# An antibody Fv against the acetylase RimI

The binder, an antibody Fv, covered a surface of short helical segments and adjoining loops on RimI, the ribosomal protein S18 acetylase of Gammaproteobacteria. This surface mixed acidic and small polar side chains with aliphatic ones. All structures and binding effects described here were computed, not measured.

Target sequence: MKIKTITADETLSLRSQVLRSDKPLSQCVFEGDESATTRHFGAVDETGSIAGIVSVYLNDNPLLKQTNTYQIRAMATASNYRGKGLGNALLNAAECYAKSQGAKLIWANARSTAIGFYTQSGYSLASKEFIIPDIGPHFLVTKVL

Starting Fv: VH: QVQLQESGPGLVKPSETLSLTCTVSGFSISNWFIHWVRQAPGKGLEWLGVINASGIRSYNTPFTSRLTISVDTSKNQFSLKLSSVTAADTAVYYCARLKSASLDHWGQGTLVTVSS VL: EIVLTQSPDFQSVTPKEKVTITCRASQSVSKWFHWYQQKPDQSPKLLIKHVSTLESGIPSRFSGSGSGTDFTLTINSLEAEDAATYYCQQSYSKIWTFGQGTKLEIK

A model of the two together, with the target as the first chain:
């Protein structure tokens, strides 16, 4: 299993399957997916199948004081690869990219069910729980790079 | 080098089941969506449905009772079955790959004629 | 279901003329709107995606415009090879739809 840069289109199968299974494909395409500053990573096996994804965007959060920050979105792993360290490897790739671009802070709107994953990966809570319409409860999490 | 190729019978009798296969190459189907579209002779394009690699699928409303789209990832193949066919199902059937929320590569199409 | 209605159904045109084809959606499809070209006995070919972005390899004489419900395909200087049927298509909803087609012939 290797972590590789992938295209936005290559994220759509897992985004649909894992994150937005009951939504039109248009809702699996995120603003900024084609931006030159955006990077997508996949955990790719020897057959070329993608078992995990993450996307990272140059995007500032008004709740945070720092500018020139990177946002993580669309973290997902295929169910048969859960618990095999793919999430942490993907997260590290996104962090390394953001750091290489000069960012000092990386952040995510983490689903409340994913907080343990992010805190075990060195992220801190930076908000109370909030609801994203049609998506559910989330927390803002941050990590200094 | 992305290629899609439809195959199946050229002739199907009324009331029987039409079965088609779309064989793909130049990409891993586990990462992509495949759509099925048909075109009756002299008519426009009609979207039939979509499937992703996990087998999650969606069908155009008129076909929900007769259409089955499936995937075999080990063979790089998608399949379409349309039951209880009539002359109205005579068409060229295409498979096509989703890219950037549009269909960037299409197979050559295969004509299926429903006739006794 | 989102209905796409093209105009005209048929147009006979002279080479080097400007050709305009319109497509109206029954409700907004945002930017999830595309144009395809189909020459006789050929598969459809993606021409323009997301309203106005030309697919790789498509000549610059083709352009797309519009927003929301009203979209336009323009061929600025028609060539003989552009004789084809043109379809609009939306990918906004779970159920995708095509327009009925516009056939262009060379006079």
């Amino acid at each position: 299993m290797k972590i590789k840069t992938i295209t936005a289109d290559e994220t759509l199968s897992l985004r649909s399957q894992v994150l937005r299974s009951d939504k039109p494909l248009s809702q699996c395409v995120f603003e900024g997916d084609e931006s030159a500053t955006t990077r997508h990573f996949g955990a790719v096996d020897e057959t070329g199948s993608i078992a995990g994804i993450v996307s990272v965007y140059l995007n500032d959060n008004p709740l945070l004081k720092q500018t020139n920050t990177y946002q993580i979105r669309a973290m997902a792993t295929a169910s048969n690869y859960r618990g095999k360290g793919l999430g942490n490897a993907l997260l590290n790739a996104a962090e390394c990219y953001a750091k290489s671009q000069g960012a000092k802070l990386i952040w995510a709107n983490a689903r409340s069910t994913a907080i343990g994953f992010y805190t075990q990966s060195g992220y801190s809570l930076a908000s109370k729980e909030f609801i994203i319409p049609d998506i559910g409860p989330h927390f803002l999490v941050t990590k200094v790079l | 080098q992305v290629q899609l190729q439809e195959s199946g019978p050229g002739l199907v009798k009324p009331s029987e089941t039409l079965s088609l296969t779309c064989t793909v190459s130049g990409f891993s189907i586990s990462n992509w969506f495949i759509h099925w579209v048909r075109q009756a002779p002299g008519k426009g394009l009609e979207w039939l449905g979509v499937i992703n690699a996990s087998g999650i699928r969606s069908y155009n409303t008129p076909f929900t009772s007769r259409l089955t789209i499936s995937v075999d990832t080990s063979k790089n193949q998608f399949s379409l079955k349309l039951s209880s066919v009539t002359a109205a199902d005579t068409a060229v059937y295409y498979c096509a790959r989703l890219k950037s929320a549009s269909l960037d590569h299409w197979g050559q199409g295969t004509l299926v004629t429903v006739s006794s | 279901e989102i209905v796409l209605t093209q105009s005209p159904d048929f147009q006979s045109v002279t080479p080097k003329e400007k050709v305009t084809i319109t497509c109206r959606a029954s409700q907004s499809v945002s930017k999830w709107f595309h144009w395809y070209q189909q020459k006789p006995d050929q598969s459809p070919k993606l021409l323009i995606k997301h309203v106005s972005t030309l697919e790789s390899g498509i000549p610059s004489r083709f352009s797309g415009s519009g927003s929301g419900t009203d979209f336009t395909l323009t061929i600025n200087s028609l060539e003989a090879e552009d004789a084809a049927t043109y379809y609009c298509q939306q990918s906004y909803s779970k159920i995708w739809t095509f327009g009925q087609g516009t056939k262009l012939e060379i006079k």

Residues were numbered sequentially along each chain. At the start, the heavy chain lay across the target helix from Asp9 to Gln17 and reached the loop from Gly48 to Ile50, while the light chain met the stretch from Pro24 to Val29. Each mutant was made from the template, the best design at that point, and compared with it.

## Polar positions in both chains

Changing light serine 93 to valine, in CDR-L3, reduced predicted binding. The serine had only grazed target Pro24, and the mutant could not be placed reliably on the target. So slight a contact did not explain the loss.

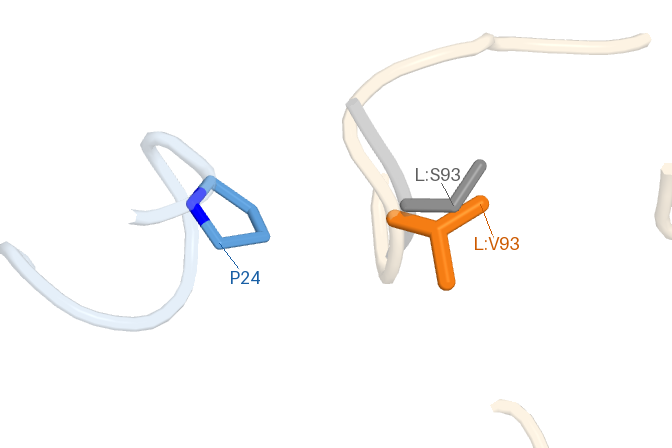
Light serine 93 to valine beside target Pro24, with the old side chain in gray, the new one in orange and the target in blue. Only one of the repeated predictions is pictured each time, with dashes for its possible hydrogen bonds; the text counts only contacts that most of the models share.

Heavy asparagine 31 to phenylalanine, in CDR-H1, was computed to be unfavorable. The asparagine had hydrogen-bonded to the backbone of target Gly48 and Ile50 and rested against Ile50. The mutant gave no dependable model of the complex, plausibly because a phenyl ring cannot form those bonds.

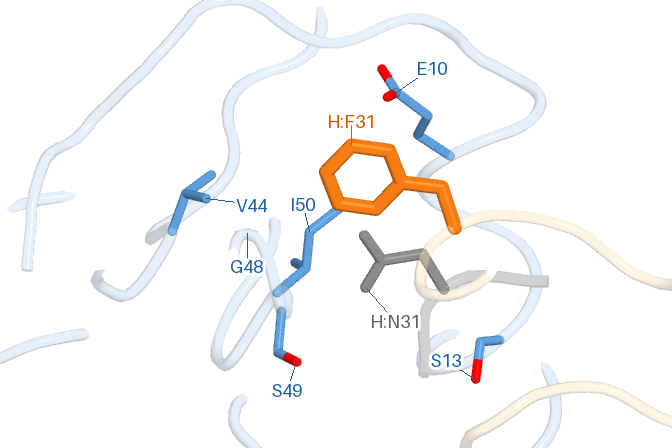
Heavy asparagine 31 to phenylalanine, with target Glu10, Gly48, Ser49 and Ile50.

With heavy serine 54 changed to aspartate in CDR-H2, predicted binding was reduced. The serine had lightly touched target Gln17, whereas the mutant's position was uncertain. Added negative charge may have suited this partly acidic helix poorly.

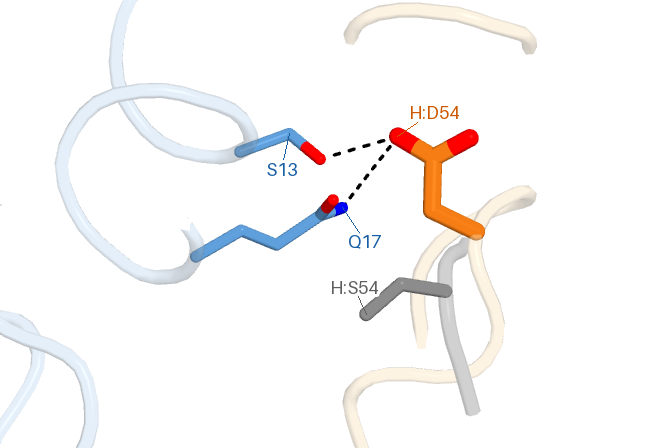
Heavy serine 54 to aspartate, with target Ser13 and Gln17.

Light serine 91 to arginine, in CDR-L3, reduced predicted binding. The serine had made marginal contact with target Ser26, and no reliable complex emerged with arginine. The long, charged side chain may have been hard to accommodate.

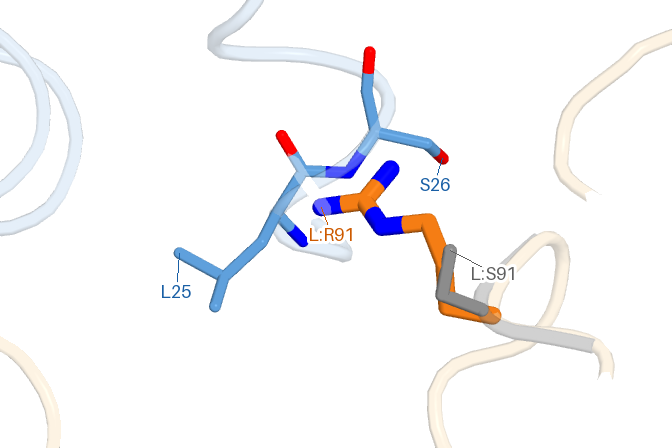
Light serine 91 to arginine, laid onto the template's pose, with target Leu25 and Ser26.

## Heavy CDR3 and CDR1

Changing heavy alanine 101 to methionine, in CDR-H3, greatly improved predicted binding, and this mutant became the template. Alanine had made no steady contact, whereas methionine lay against target Leu25, Ser26 and Val29. Its flexible, nonpolar side chain probably covered a hydrophobic patch beyond the reach of a methyl group.

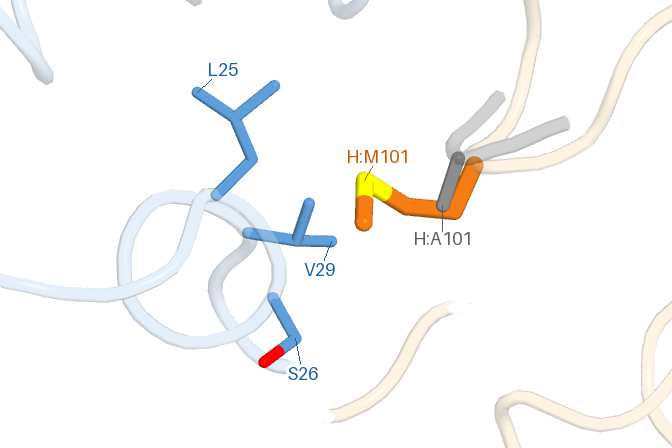
Heavy alanine 101 to methionine, with target Leu25, Ser26 and Val29.

Heavy isoleucine 34 to tryptophan, in CDR-H1, was computed to be favorable and was carried forward. Neither side chain touched the target consistently, but packing against target Ser49 passed from heavy Ser30 to heavy Asn31. The larger residue may have adjusted the loop, although the contacts did not establish a cause.

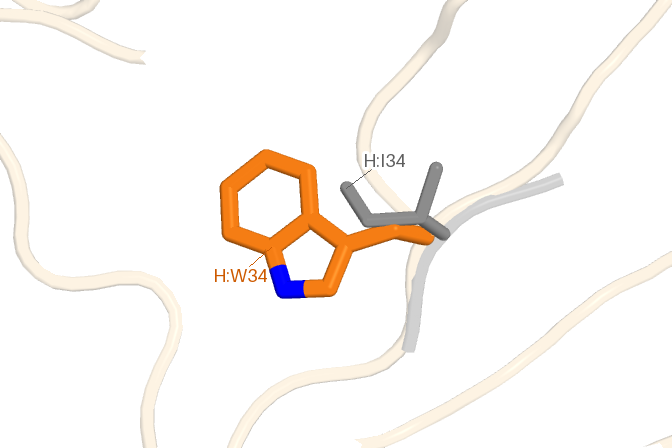
Heavy isoleucine 34 to tryptophan, with no target residue close enough to be drawn.

## Loops facing target Asp9, Ser13 and Ser26

A mutant combining heavy asparagine 52 to leucine (CDR-H2), heavy lysine 99 to histidine (CDR-H3) and light tryptophan 32 to phenylalanine (CDR-L1) had reduced predicted binding. Heavy Leu52 leaned on target Ser13 and Gln17 but lacked the asparagine's hydrogen bond to Ser13. Heavy His99 hydrogen-bonded to target Asp9, which the lysine had only brushed, and light Phe32 kept the contacts with target Ser26 and Val29.

Elsewhere, heavy Ser54 gained a hydrogen bond to target Gln17, while heavy Asn31 lost its bonds to the target backbone at Gly48 and Ile50 and its contact with Ser49. The losses may have outweighed the gains, but no single change could be blamed.

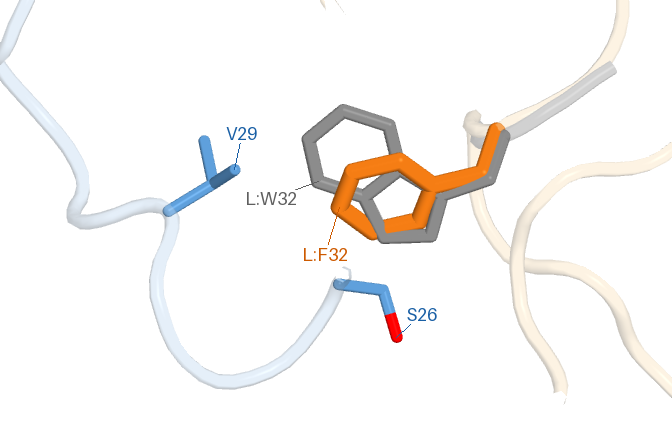
Light tryptophan 32 to phenylalanine, with target Ser26 and Val29.

Light serine 91 to tyrosine was computed to be unfavorable. The tyrosine engaged target Ser26 more closely, adding a backbone hydrogen bond, and heavy Ser54 and Ile56 gained contacts with target Ser13. However, light Trp32 no longer reached target Val29. Together with the arginine mutant, this suggested that a large residue at light position 91 disturbed the surrounding fit.

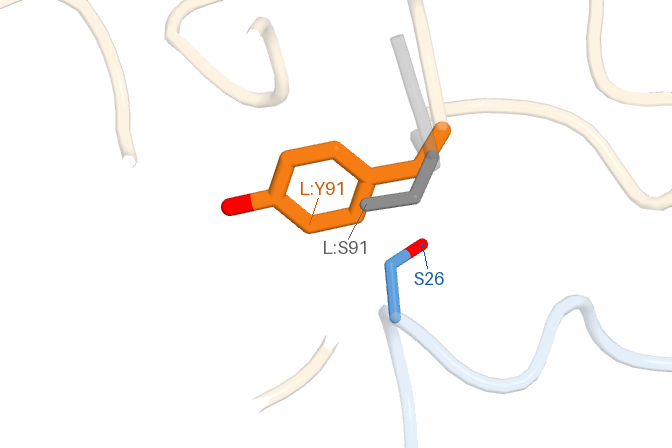
Light serine 91 to tyrosine, with target Ser26.

Changing heavy methionine 101 to glutamate greatly reduced predicted binding. The glutamate still met target Val29, but it lost Leu25 and Ser26 and lay close to the negatively charged Asp9. Charge repulsion and poorer nonpolar contact probably both contributed.

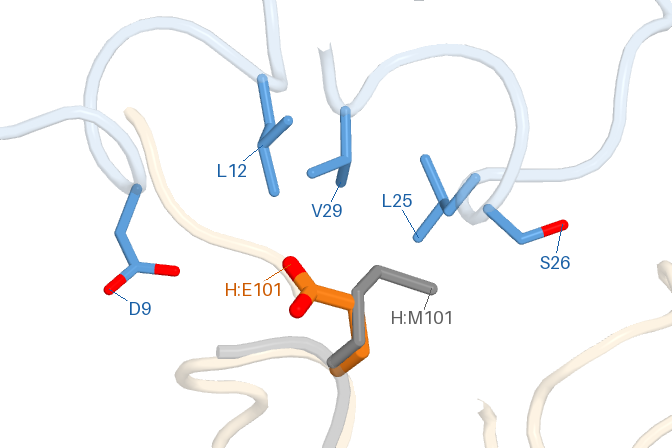
Heavy methionine 101 to glutamate, with target Asp9, Leu12, Leu25, Ser26 and Val29.

Light phenylalanine 33 to leucine, in CDR-L1, left predicted binding essentially unchanged. Neither residue made lasting contact with the target, and the template kept its phenylalanine.

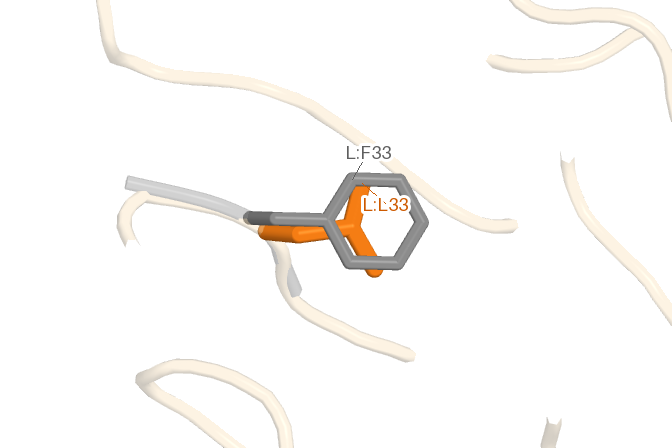
Light phenylalanine 33 to leucine, with no target residue near enough to be shown.

When heavy asparagine 52 was changed to serine, predicted binding was about unchanged, so asparagine stayed. Serine preserved the hydrogen bond to target Ser13, and heavy Ser54 gained one to the same residue. Either small polar side chain appeared able to partner this hydroxyl group.

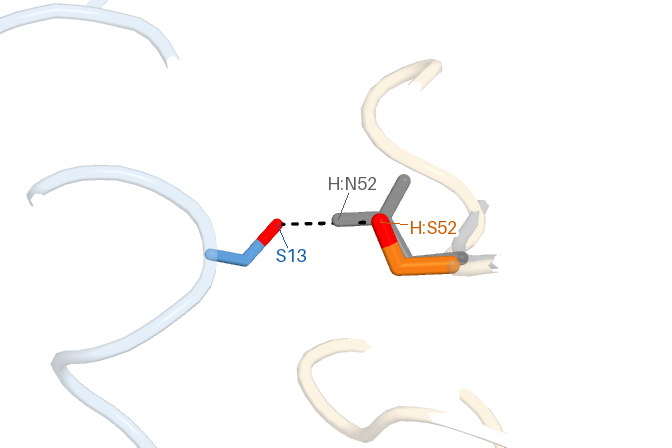
Heavy asparagine 52 to serine, with target Ser13.

Heavy asparagine 52 to tyrosine reduced predicted binding. The hydrogen bond to target Ser13 gave way to a glancing contact, and heavy Ile56 lost touch with target Ser16. Although tyrosine has a hydroxyl group, its ring probably held that group too far out to serve as serine's had.

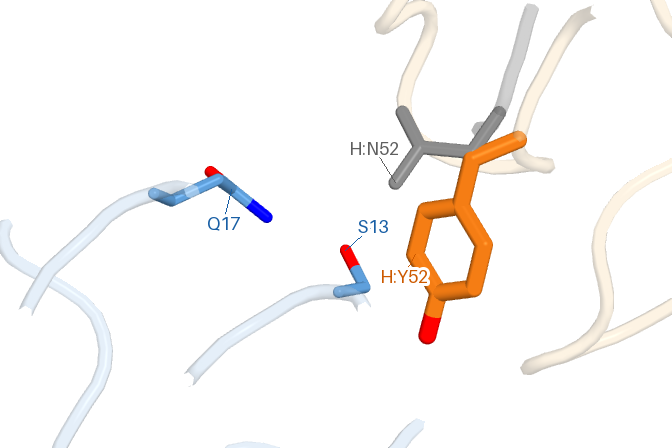
Heavy asparagine 52 to tyrosine, with target Ser13 and Gln17.

Changing heavy methionine 101 to leucine left predicted binding essentially unchanged, and methionine was retained. Leucine covered the same target residues, Leu25, Ser26 and Val29. Set beside alanine and glutamate, it suggested that the position needed nonpolar bulk more than methionine in particular.

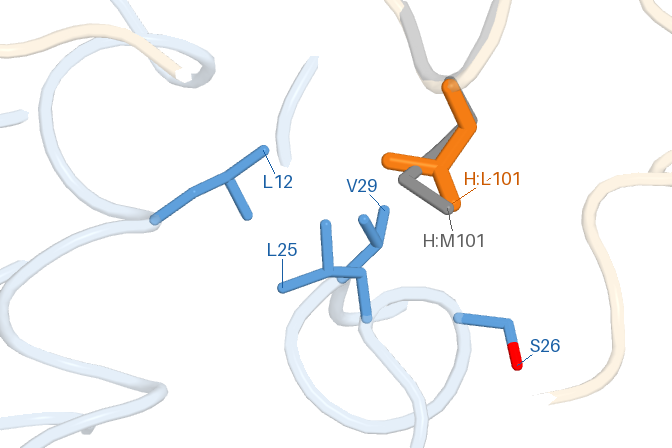
Heavy methionine 101 to leucine, with target Leu12, Leu25, Ser26 and Val29.

## The heavy chain around target Glu10 and Leu12

Heavy serine 30 to leucine and heavy tryptophan 32 to histidine (both CDR-H1), combined with heavy serine 58 to threonine (CDR-H2), improved predicted binding, and all were carried forward. Heavy Leu30 rested on target Gly48, whereas the serine had only skimmed Ser49. Heavy His32 kept the tryptophan's contact with target Glu10 but not with Asp9. Heavy position 58 had no steady contact before or after.

Nearby, heavy Asn31 exchanged its contact with target Ser49 for one with Glu10, heavy Ser54 gained hydrogen bonds to target Ser13 and Gln17, and heavy Ile56 parted from target Ser16. The loops may have settled better along the helix, but the contribution of each change was not isolated.

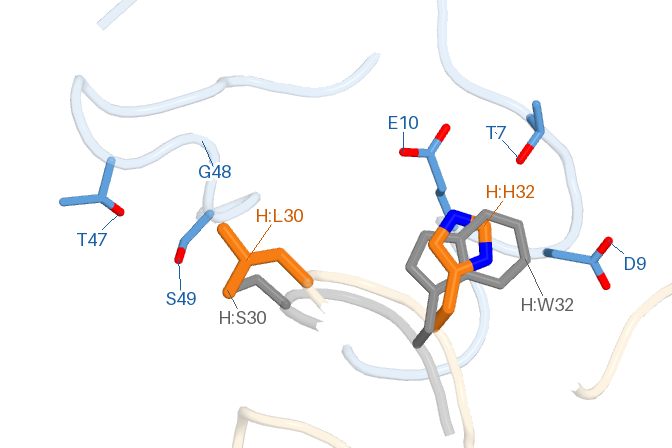
Heavy tryptophan 32 to histidine and heavy serine 30 to leucine, with target Asp9, Glu10, Gly48 and Ser49.

Heavy leucine 98 to tryptophan, in CDR-H3, was computed to be unfavorable. Leucine had sat loosely against target Asp9, Leu12 and Leu25, while tryptophan pressed more closely on Asp9 and Leu12 and no longer touched Leu25. The large ring may have crowded the site, though the contacts alone did not account for the result.

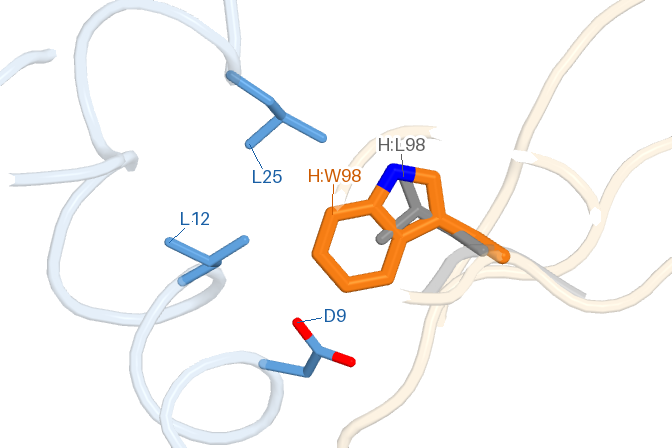
Heavy leucine 98 to tryptophan, with target Asp9, Leu12 and Leu25.

## The whole interface

The best design carried heavy Leu30, His32, Trp34, Thr58 and Met101 with the starting light chain. Its predicted binding was greatly improved over the start, and its interface was modelled with confidence.

Final Fv: VH: QVQLQESGPGLVKPSETLSLTCTVSGFSILNHFWHWVRQAPGKGLEWLGVINASGIRTYNTPFTSRLTISVDTSKNQFSLKLSSVTAADTAVYYCARLKSMSLDHWGQGTLVTVSS VL: EIVLTQSPDFQSVTPKEKVTITCRASQSVSKWFHWYQQKPDQSPKLLIKHVSTLESGIPSRFSGSGSGTDFTLTINSLEAEDAATYYCQQSYSKIWTFGQGTKLEIK

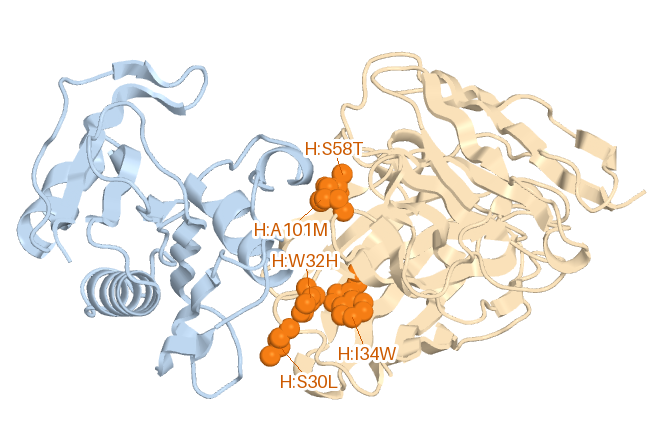
The final complex, with the target in pale blue, the binder in pale orange and the side chains that differ from the start as orange spheres.

The predictions favored a sizeable nonpolar side chain, methionine or leucine, at heavy position 101, over target Leu25, Ser26 and Val29. Aromatic residues shared this region, with heavy Phe33 on target Leu12, Ser13 and Leu25 and light Trp32 on target Ser26 and Val29. Backbone hydrogen bonds joined heavy Ser100 to target Asp9 and light Tyr92 to target Ser26, and light Lys94 lay along target Asp22 to Pro24, although these supporting positions were not tested individually.

At the polar sites, the predictions favored compact hydrogen-bonding residues: heavy Asn31 for the target backbone at Gly48 and Ile50, asparagine or serine at heavy position 52 for target Ser13, and heavy Ser54 for target Ser13 and Gln17. They also preferred serine at light positions 91 and 93 to the larger residues tried. They argued against aromatic rings at heavy positions 31, 52 and 98, and against negative charge at heavy position 54 and especially at heavy position 101, beside target Asp9.